Designing a minibinder against an MgtE N-terminal domain protein

A tyrosine stood out at the target site, its aromatic ring carried on a helix just after a short leucine and arginine loop. The target was the magnesium transporter MgtE N-terminal domain-containing protein from Vibrio parahaemolyticus, and the binder was a helical minibinder of 90 residues. All structures and binding effects described here were computed, and however plausible they seem, none was measured.

Target sequence: MMIDSSQLQINRKVPHLLAEIIKAIESTEDLSFLKDYQEAQIANILESVNIAYRKRVIEAVPPEKYWTVLNLLRYDTAKHIHQSLNKELQHERLAYITDSELIIFADFLPTEFVDEYLIDQSEESVAHIQQALSYEITKWGDMPSRIF

Starting binder sequence: SRIRKQFTGLLRDIDELREEIAELAKVVPAVAPYGDELREIKAEVEALIDEADTASEEEAKAIREDLKKLKHKVHDISVIVKQTQIALAQ

Co-folded model of the target and the binder:
Amino acid sequence: MMIDSSQLQINRKVPHLLAEIIKAIESTEDLSFLKDYQEAQIANILESVNIAYRKRVIEAVPPEKYWTVLNLLRYDTAKHIHQSLNKELQHERLAYITDSELIIFADFLPTEFVDEYLIDQSEESVAHIQQALSYEITKWGDMPSRIF
Amino acid sequence: SRIRKQFTGLLRDIDELREEIAELAKVVPAVAPYGDELREIKAEVEALIDEADTASEEEAKAIREDLKKLKHKVHDISVIVKQTQIALAQ
Repeated sequence: MMIDSSQLQINRKVPHLLAEIIKAIESTEDLSFLKDYQEAQIANILESVNIAYRKRVIEAVPPEKYWTVLNLLRYDTAKHIHQSLNKELQHERLAYITDSELIIFADFLPTEFVDEYLIDQSEESVAHIQQALSYEITKWGDMPSRIF
Repeated sequence: SRIRKQFTGLLRDIDELREEIAELAKVVPAVAPYGDELREIKAEVEALIDEADTASEEEAKAIREDLKKLKHKVHDISVIVKQTQIALAQ
């Protein structure tokens, strides 16, 4: 549950940003101005907007900021947003994922991606990631194992 | 049990987040109730892990799903903490 922004005065620009996003979407303008906003401000918008706008907003977020934004969302929100993207956009953004984000979001990531990610890691990092994902491994245990 | 091994790390993550909340609550008292919520979540995780020690295969599947939901709740609280810390830094 997100703390109400009025209690913390966290995102004084959020009402302005929300209005600009709605205006841009309704007038079919691009959302390139999002690059000028912090990931936390974008995440607050994504939790606030109509679901129909989320795809347009997240697609306009620079790919290098994508996982930082998702990591500031509730789990179910992050999952649904990622799954709303087409496969090409998903693949492009996966190139920017870090260990910590992989561990958090593994349940909705492609099995083959997680396996290939682990190939590129040191044995120590692989052991840490696999242990952190171990309750998921029962579901992954039927797949080709690359236990290193 | 295998579930015990898999979810012991979640117990540590909960304790660490409770410590972060205790410090943050000194400046932002509104976050303090999340520390209490995490204490309750930790008790639920511990109870489910103990139940798993004697669970049937079918029971273990249900326990694992409940533990995943609790893990997601812990993540959602961590998001509130991160957002609060970012706001204070601005």

That tyrosine was the target's Y75, and the binder met it mainly through its third helix. Binder H72, H75 and D76 gathered around it, while binder V79, K82 and I86 lay against the target's L72. Each variant was made from, and compared with, the best design so far, called the parent sequence. Mutations always refer to the binder.

The first variant carried I86T, late in the third helix, and predicted binding was greatly reduced. Isoleucine had packed against the target's A40 and L72. Threonine kept A40 but lost L72, and the binder shifted. It is also branched, but shorter and polar, so it probably covered this hydrophobic patch less well.

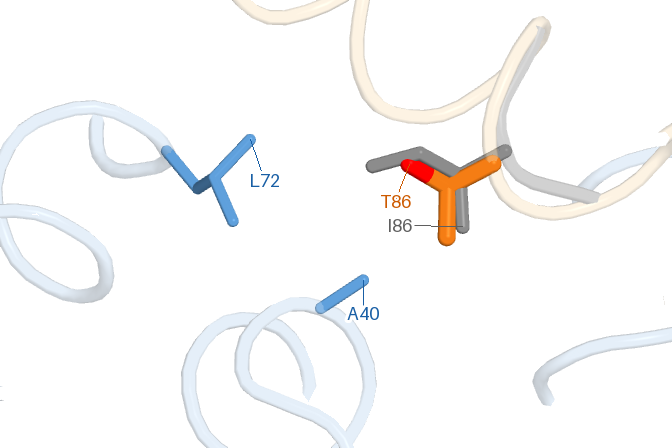
I86T beside target A40 and L72, with the old side chain in gray, the new one in orange and target residues in blue. Dashes in these pictures mark polar contacts in a single prediction; the text follows the consensus of the predictions, so the two can differ.

With V79Y, in the third helix, computed binding went down sharply. Valine had rested on the target's L72 and L73, and tyrosine additionally reached its E47 and R74. The binder moved, gaining contacts elsewhere but losing the hydrogen bonds from its K82 to target N71 and its Q90 to target Q38. The ring may have been too bulky for the original fit.

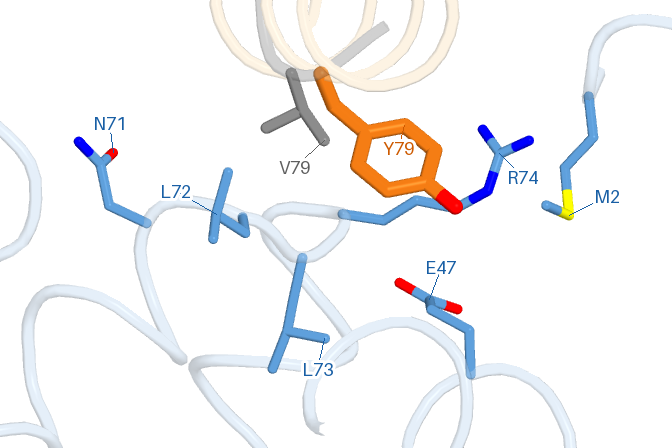
V79Y with target E47, N71, L72, L73 and R74.

E65Q and A87D, both in the third helix, together left predicted binding essentially unchanged. Position 65 had no lasting target contact with either side chain. At 87, alanine had lain against the target's I10, whereas aspartate lay against its K13, a reasonable neighbor for an acid. The binder shifted and made new contacts near target A132, S134 and Y135, without net benefit, and neither mutation was kept.

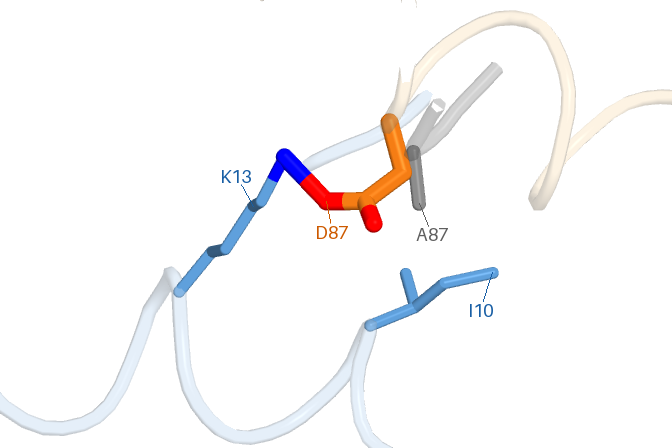
A87D with target I10 and K13.

Pairing F7T in the first helix with H75F in the third greatly reduced predicted binding, and the complex could not be modelled with confidence. Binder F7 had only grazed the target's Y135. Binder H75 had packed against target Y75 and I104 and hydrogen bonded to the backbone of L73. Phenylalanine cannot make that bond, which is a plausible cause, although the two mutations were not separated.

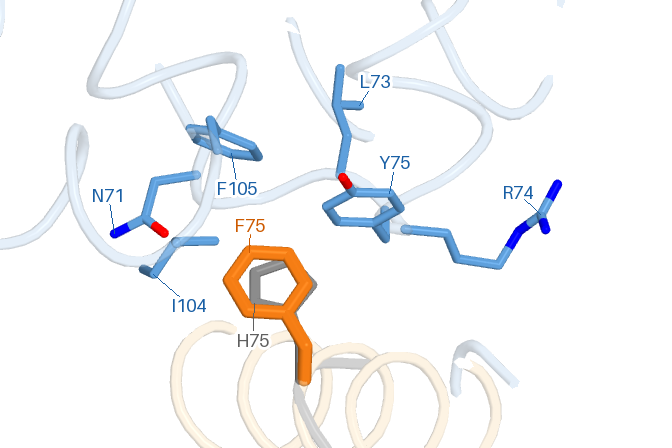
H75F, laid onto the earlier design's pose, with target L73, R74, Y75 and I104.

Computed binding went down with Q83A, in the third helix. Glutamine had lightly brushed the target's I10, A40, A43, N44 and L72, while alanine brushed only I10. The binder shifted, gaining contacts at target A132 and S134 but losing the packing of its A87 on target I10. Even a loosely fitting side chain seemed to fill useful space here.

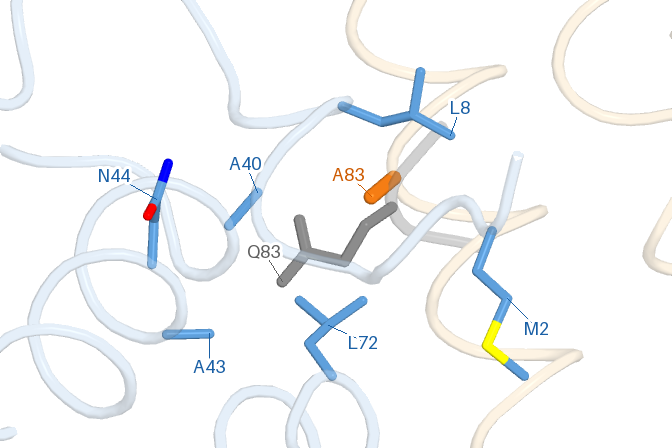
Q83A with target A40, A43, N44 and L72.

Predicted binding was about unchanged by I80T, also in the third helix. Isoleucine had packed against I3, near the target's N terminus, and the smaller, polar threonine found no steady partner. That contact apparently contributed little. The parent sequence stayed as it was.

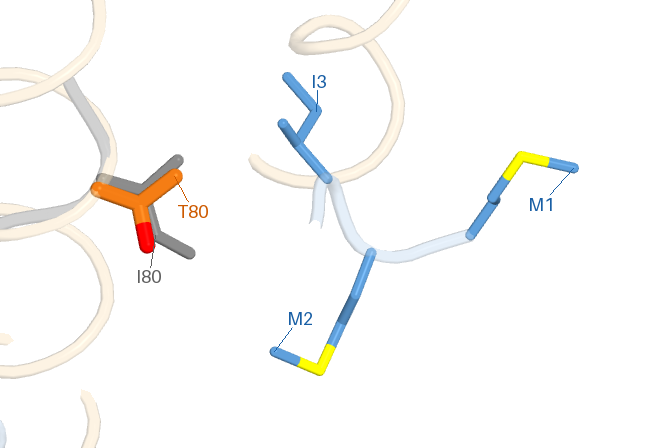
I80T with target M1, M2 and I3.

Q6D in the first helix and H75N in the third together sent computed binding far down, leaving no reliable placement of the binder. Binder Q6 had rested on the target's S134, and aspartate shortened it and added a charge. Asparagine can form hydrogen bonds but lacks the ring that histidine had laid against target Y75 and I104. Either change could have been responsible.

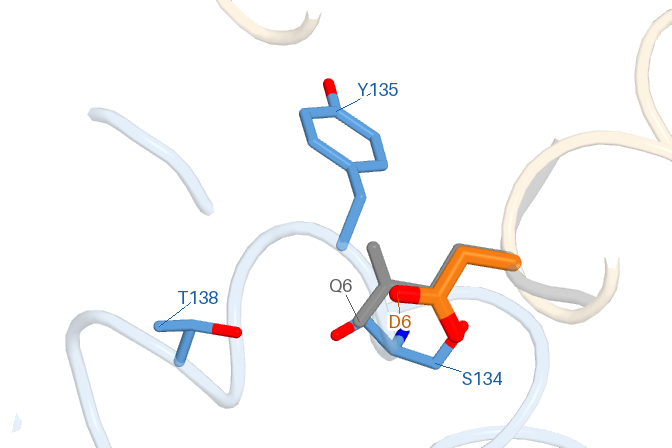
Q6D, laid onto the earlier design's pose, with target S134, Y135 and T138.

After D76E, in the third helix, predicted binding was greatly reduced and the binder's position became uncertain. Aspartate had packed against the target's R74 and hydrogen bonded to the backbone of its Y75. Glutamate preserves the charge but is a methylene longer, suggesting that the exact reach to the backbone mattered and that charge alone was insufficient.

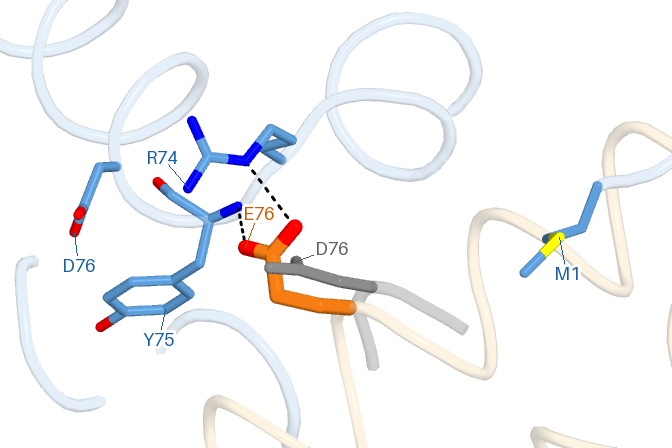
D76E with target R74, Y75 and D76.

R64M, earlier in the third helix, improved predicted binding. Neither arginine nor methionine touched the target consistently, so direct contacts did not explain the result. Replacing a charged side chain with a nonpolar one may have affected the binder's own packing. This variant became the parent sequence.

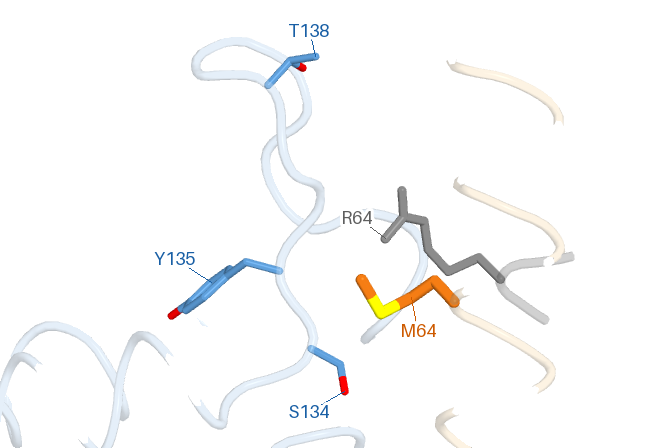
R64M with target S134, Y135 and T138.

On that background, V79Q brought computed binding down steeply, and no trustworthy complex emerged. Valine's contacts had been with the target's L72 and L73. Glutamine is longer and ends in a polar amide, probably a poor match for a close fit against leucines.

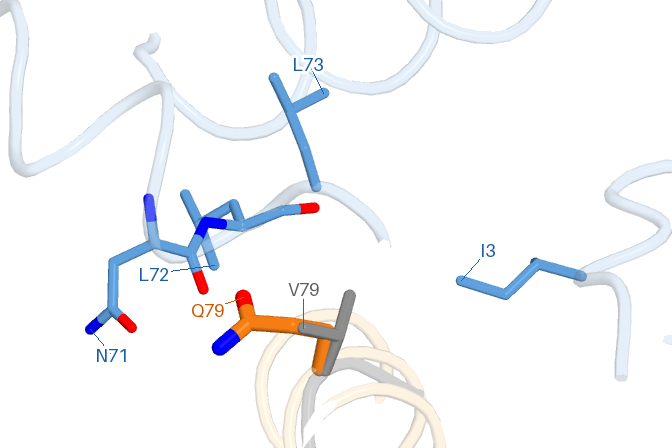
V79Q, laid onto the earlier design's pose, with target N71, L72 and L73.

Predicted binding was also greatly reduced by D76F, with no dependable binding arrangement. Phenylalanine is bulky and cannot replace aspartate's hydrogen bond to the backbone of target Y75, nor complement the charge of target R74. Taken with D76E, this suggested a need for a short hydrogen bond acceptor.

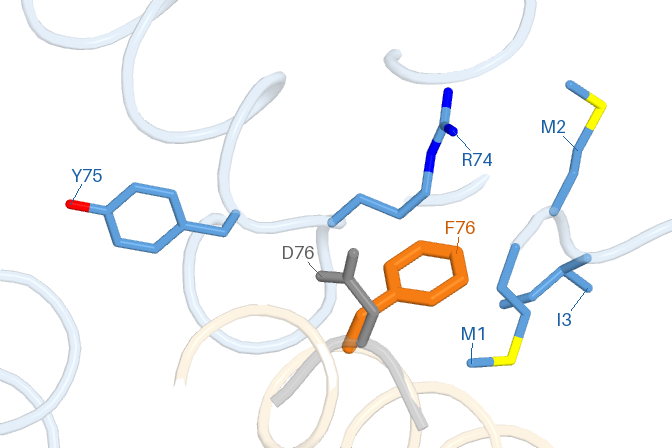
D76F, laid onto the earlier design's pose, with target I3, R74 and Y75.

The next variant carried V79I, and computed binding went down by a large margin. Isoleucine still packed against the target's L72 and L73, but the binder shifted. The list of partners therefore did not explain the loss. Since isoleucine adds just one carbon to valine, the position probably had very little spare room.

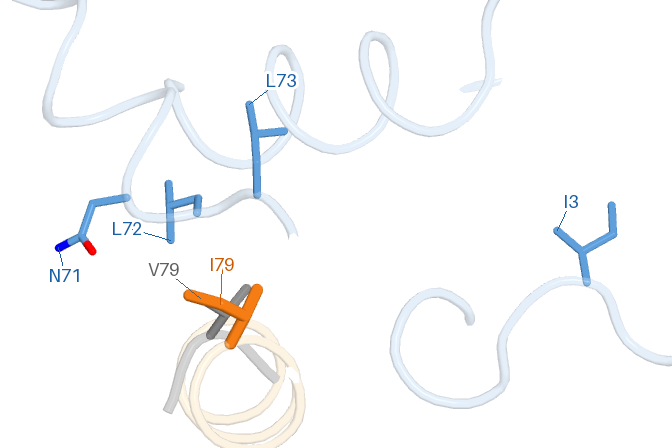
V79I with target N71, L72 and L73.

K5S in the first helix, combined with K82A in the third, greatly reduced predicted binding, and the binder could not be placed confidently. Binder K5 had only skimmed the target's Q131, while binder K82 had packed against its L72. Lysine's long hydrocarbon stem can cover a leucine in a way that alanine cannot, making K82A the likelier cause, though this pair did not establish it.

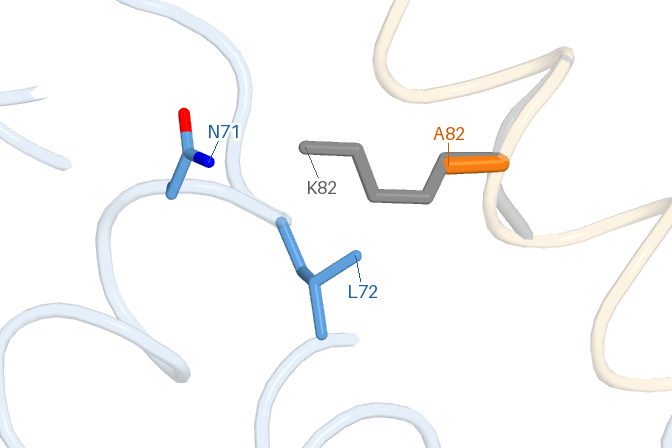
K82A, laid onto the earlier design's pose, with target N71 and L72.

With I80V and Q83M together in the third helix, computed binding went up. Valine gave up isoleucine's contact with target I3, which I80T had suggested was dispensable. In this parent sequence, Q83 had packed against target A40 and hydrogen bonded to target N44. Methionine lost that bond but packed against both A40 and L72, and the binder shifted. A flexible nonpolar chain plausibly suited this patch, although neither mutation was tried alone. Both joined R64M in the new parent sequence.

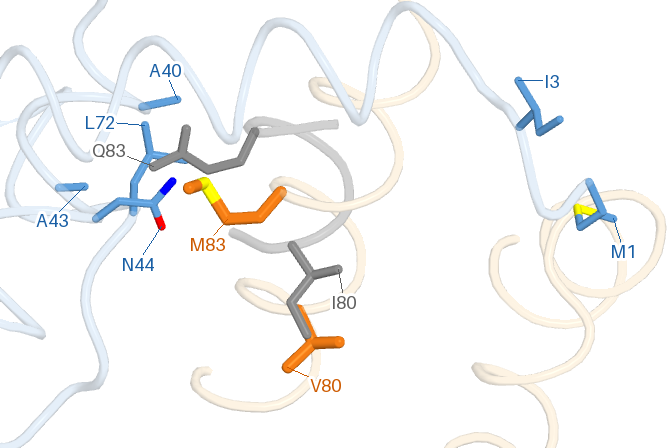
Q83M and I80V with target I3, A40, A43, N44 and L72.

V79P greatly reduced predicted binding and left the arrangement of the complex in doubt. Proline is close to valine in size, but it lacks a backbone amide hydrogen and tends to bend a helix. It probably disturbed the stretch that had held valine against the target's L72 and L73.

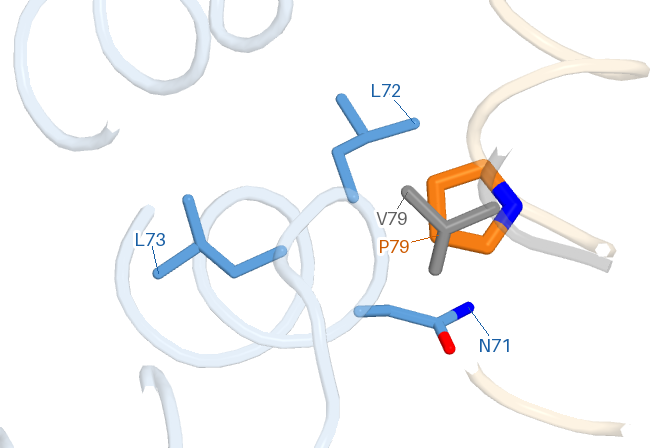
V79P with target N71, L72 and L73.

Computed binding went far down with K82Q, which yielded no convincing complex. Lysine had lain along the target's L72. Glutamine is uncharged and has a shorter hydrocarbon stem, so the loss could reflect packing, charge or both. This single mutation showed that position 82 was sensitive in its own right.

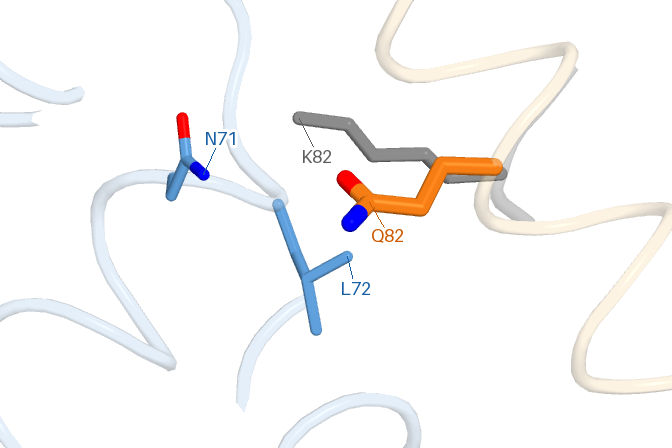
K82Q, laid onto the earlier design's pose, with target N71 and L72.

When Q6L in the first helix accompanied K82T, predicted binding was greatly reduced and the binder had no settled position. Leucine removed the polar group of binder Q6, which had rested on target S134. Threonine, short and branched, was unlikely to cover target L72 as lysine had. Given K82Q, the change at 82 might have sufficed, leaving the effect of Q6L unknown.

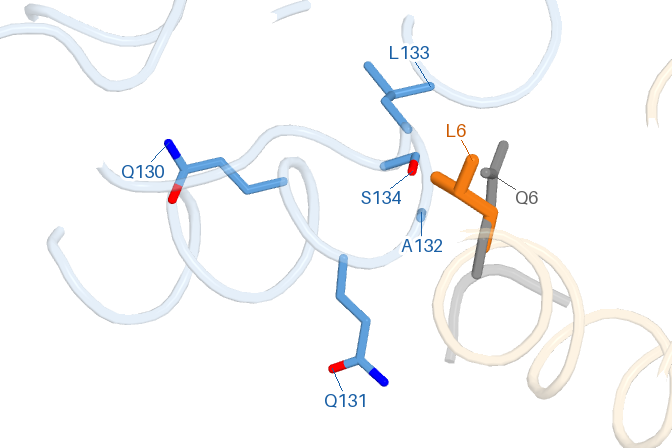
Q6L, laid onto the earlier design's pose, with target Q131, A132, L133 and S134.

M83A drove computed binding down sharply. Methionine had packed against the target's A40 and L72, whereas alanine merely grazed its S6. Hydrogen bonds from binder H72 to target D107 and from binder Q90 to target Q38 also disappeared. As with Q83A, shortening this side chain seemed to leave a gap, and methionine was retained.

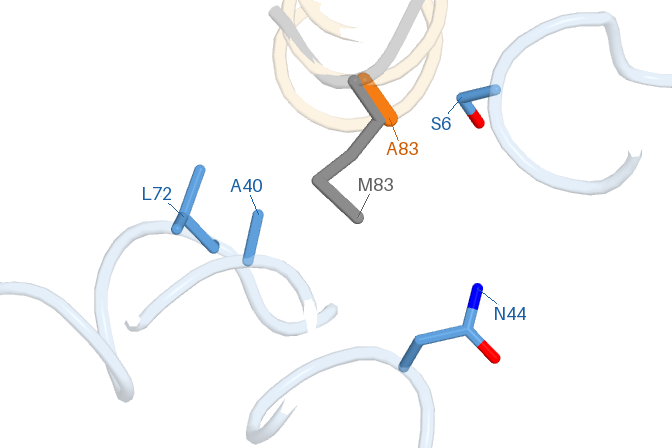
M83A with target S6, A40, N44 and L72.

The best design overall carried R64M, I80V and Q83M. Its predicted binding was greatly improved over the start, and its interface was modelled with confidence.

Final binder sequence: SRIRKQFTGLLRDIDELREEIAELAKVVPAVAPYGDELREIKAEVEALIDEADTASEEEAKAIMEDLKKLKHKVHDISVVVKMTQIALAQ

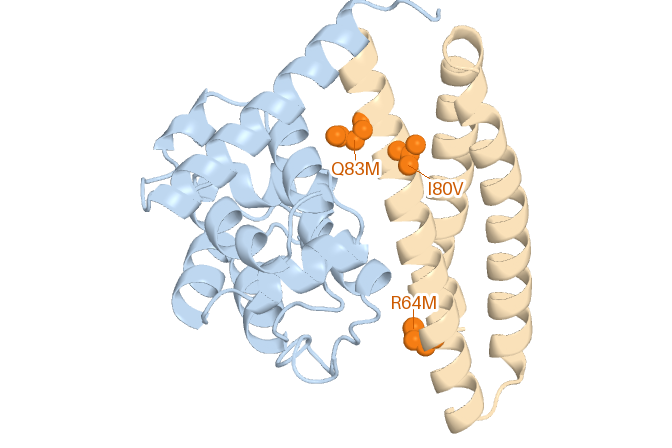
The whole final complex, with the target in pale blue, the binder in pale orange and the side chains that differ from the start as orange spheres.

Overall, the predictions favored a third helix fitted closely to the target's stretch from L72 to Y75. Binder position 76 wanted aspartate, a short acceptor for the backbone of target Y75, and position 79 wanted valine, small and nonpolar, against target L72 and L73. Histidine at binder position 75 offered both a ring and a backbone hydrogen bond, though it was only ever replaced alongside another mutation. Around target L72 and A40, the predictions favored substantial hydrocarbon surfaces from the binder: lysine at 82, methionine at 83 and isoleucine at 86. Methionine at 64 was favored without a steady target contact, while position 80 tolerated smaller residues.

The changes to avoid, according to the predictions, were a longer or aromatic residue at 76, a larger, polar or helix-breaking residue at 79, and shorter side chains at 82, 83 and 86. Even conservative substitutions such as D76E and V79I were strongly disfavored, so at the center of this site a binder appeared to need the exact side-chain length as well as suitable chemistry.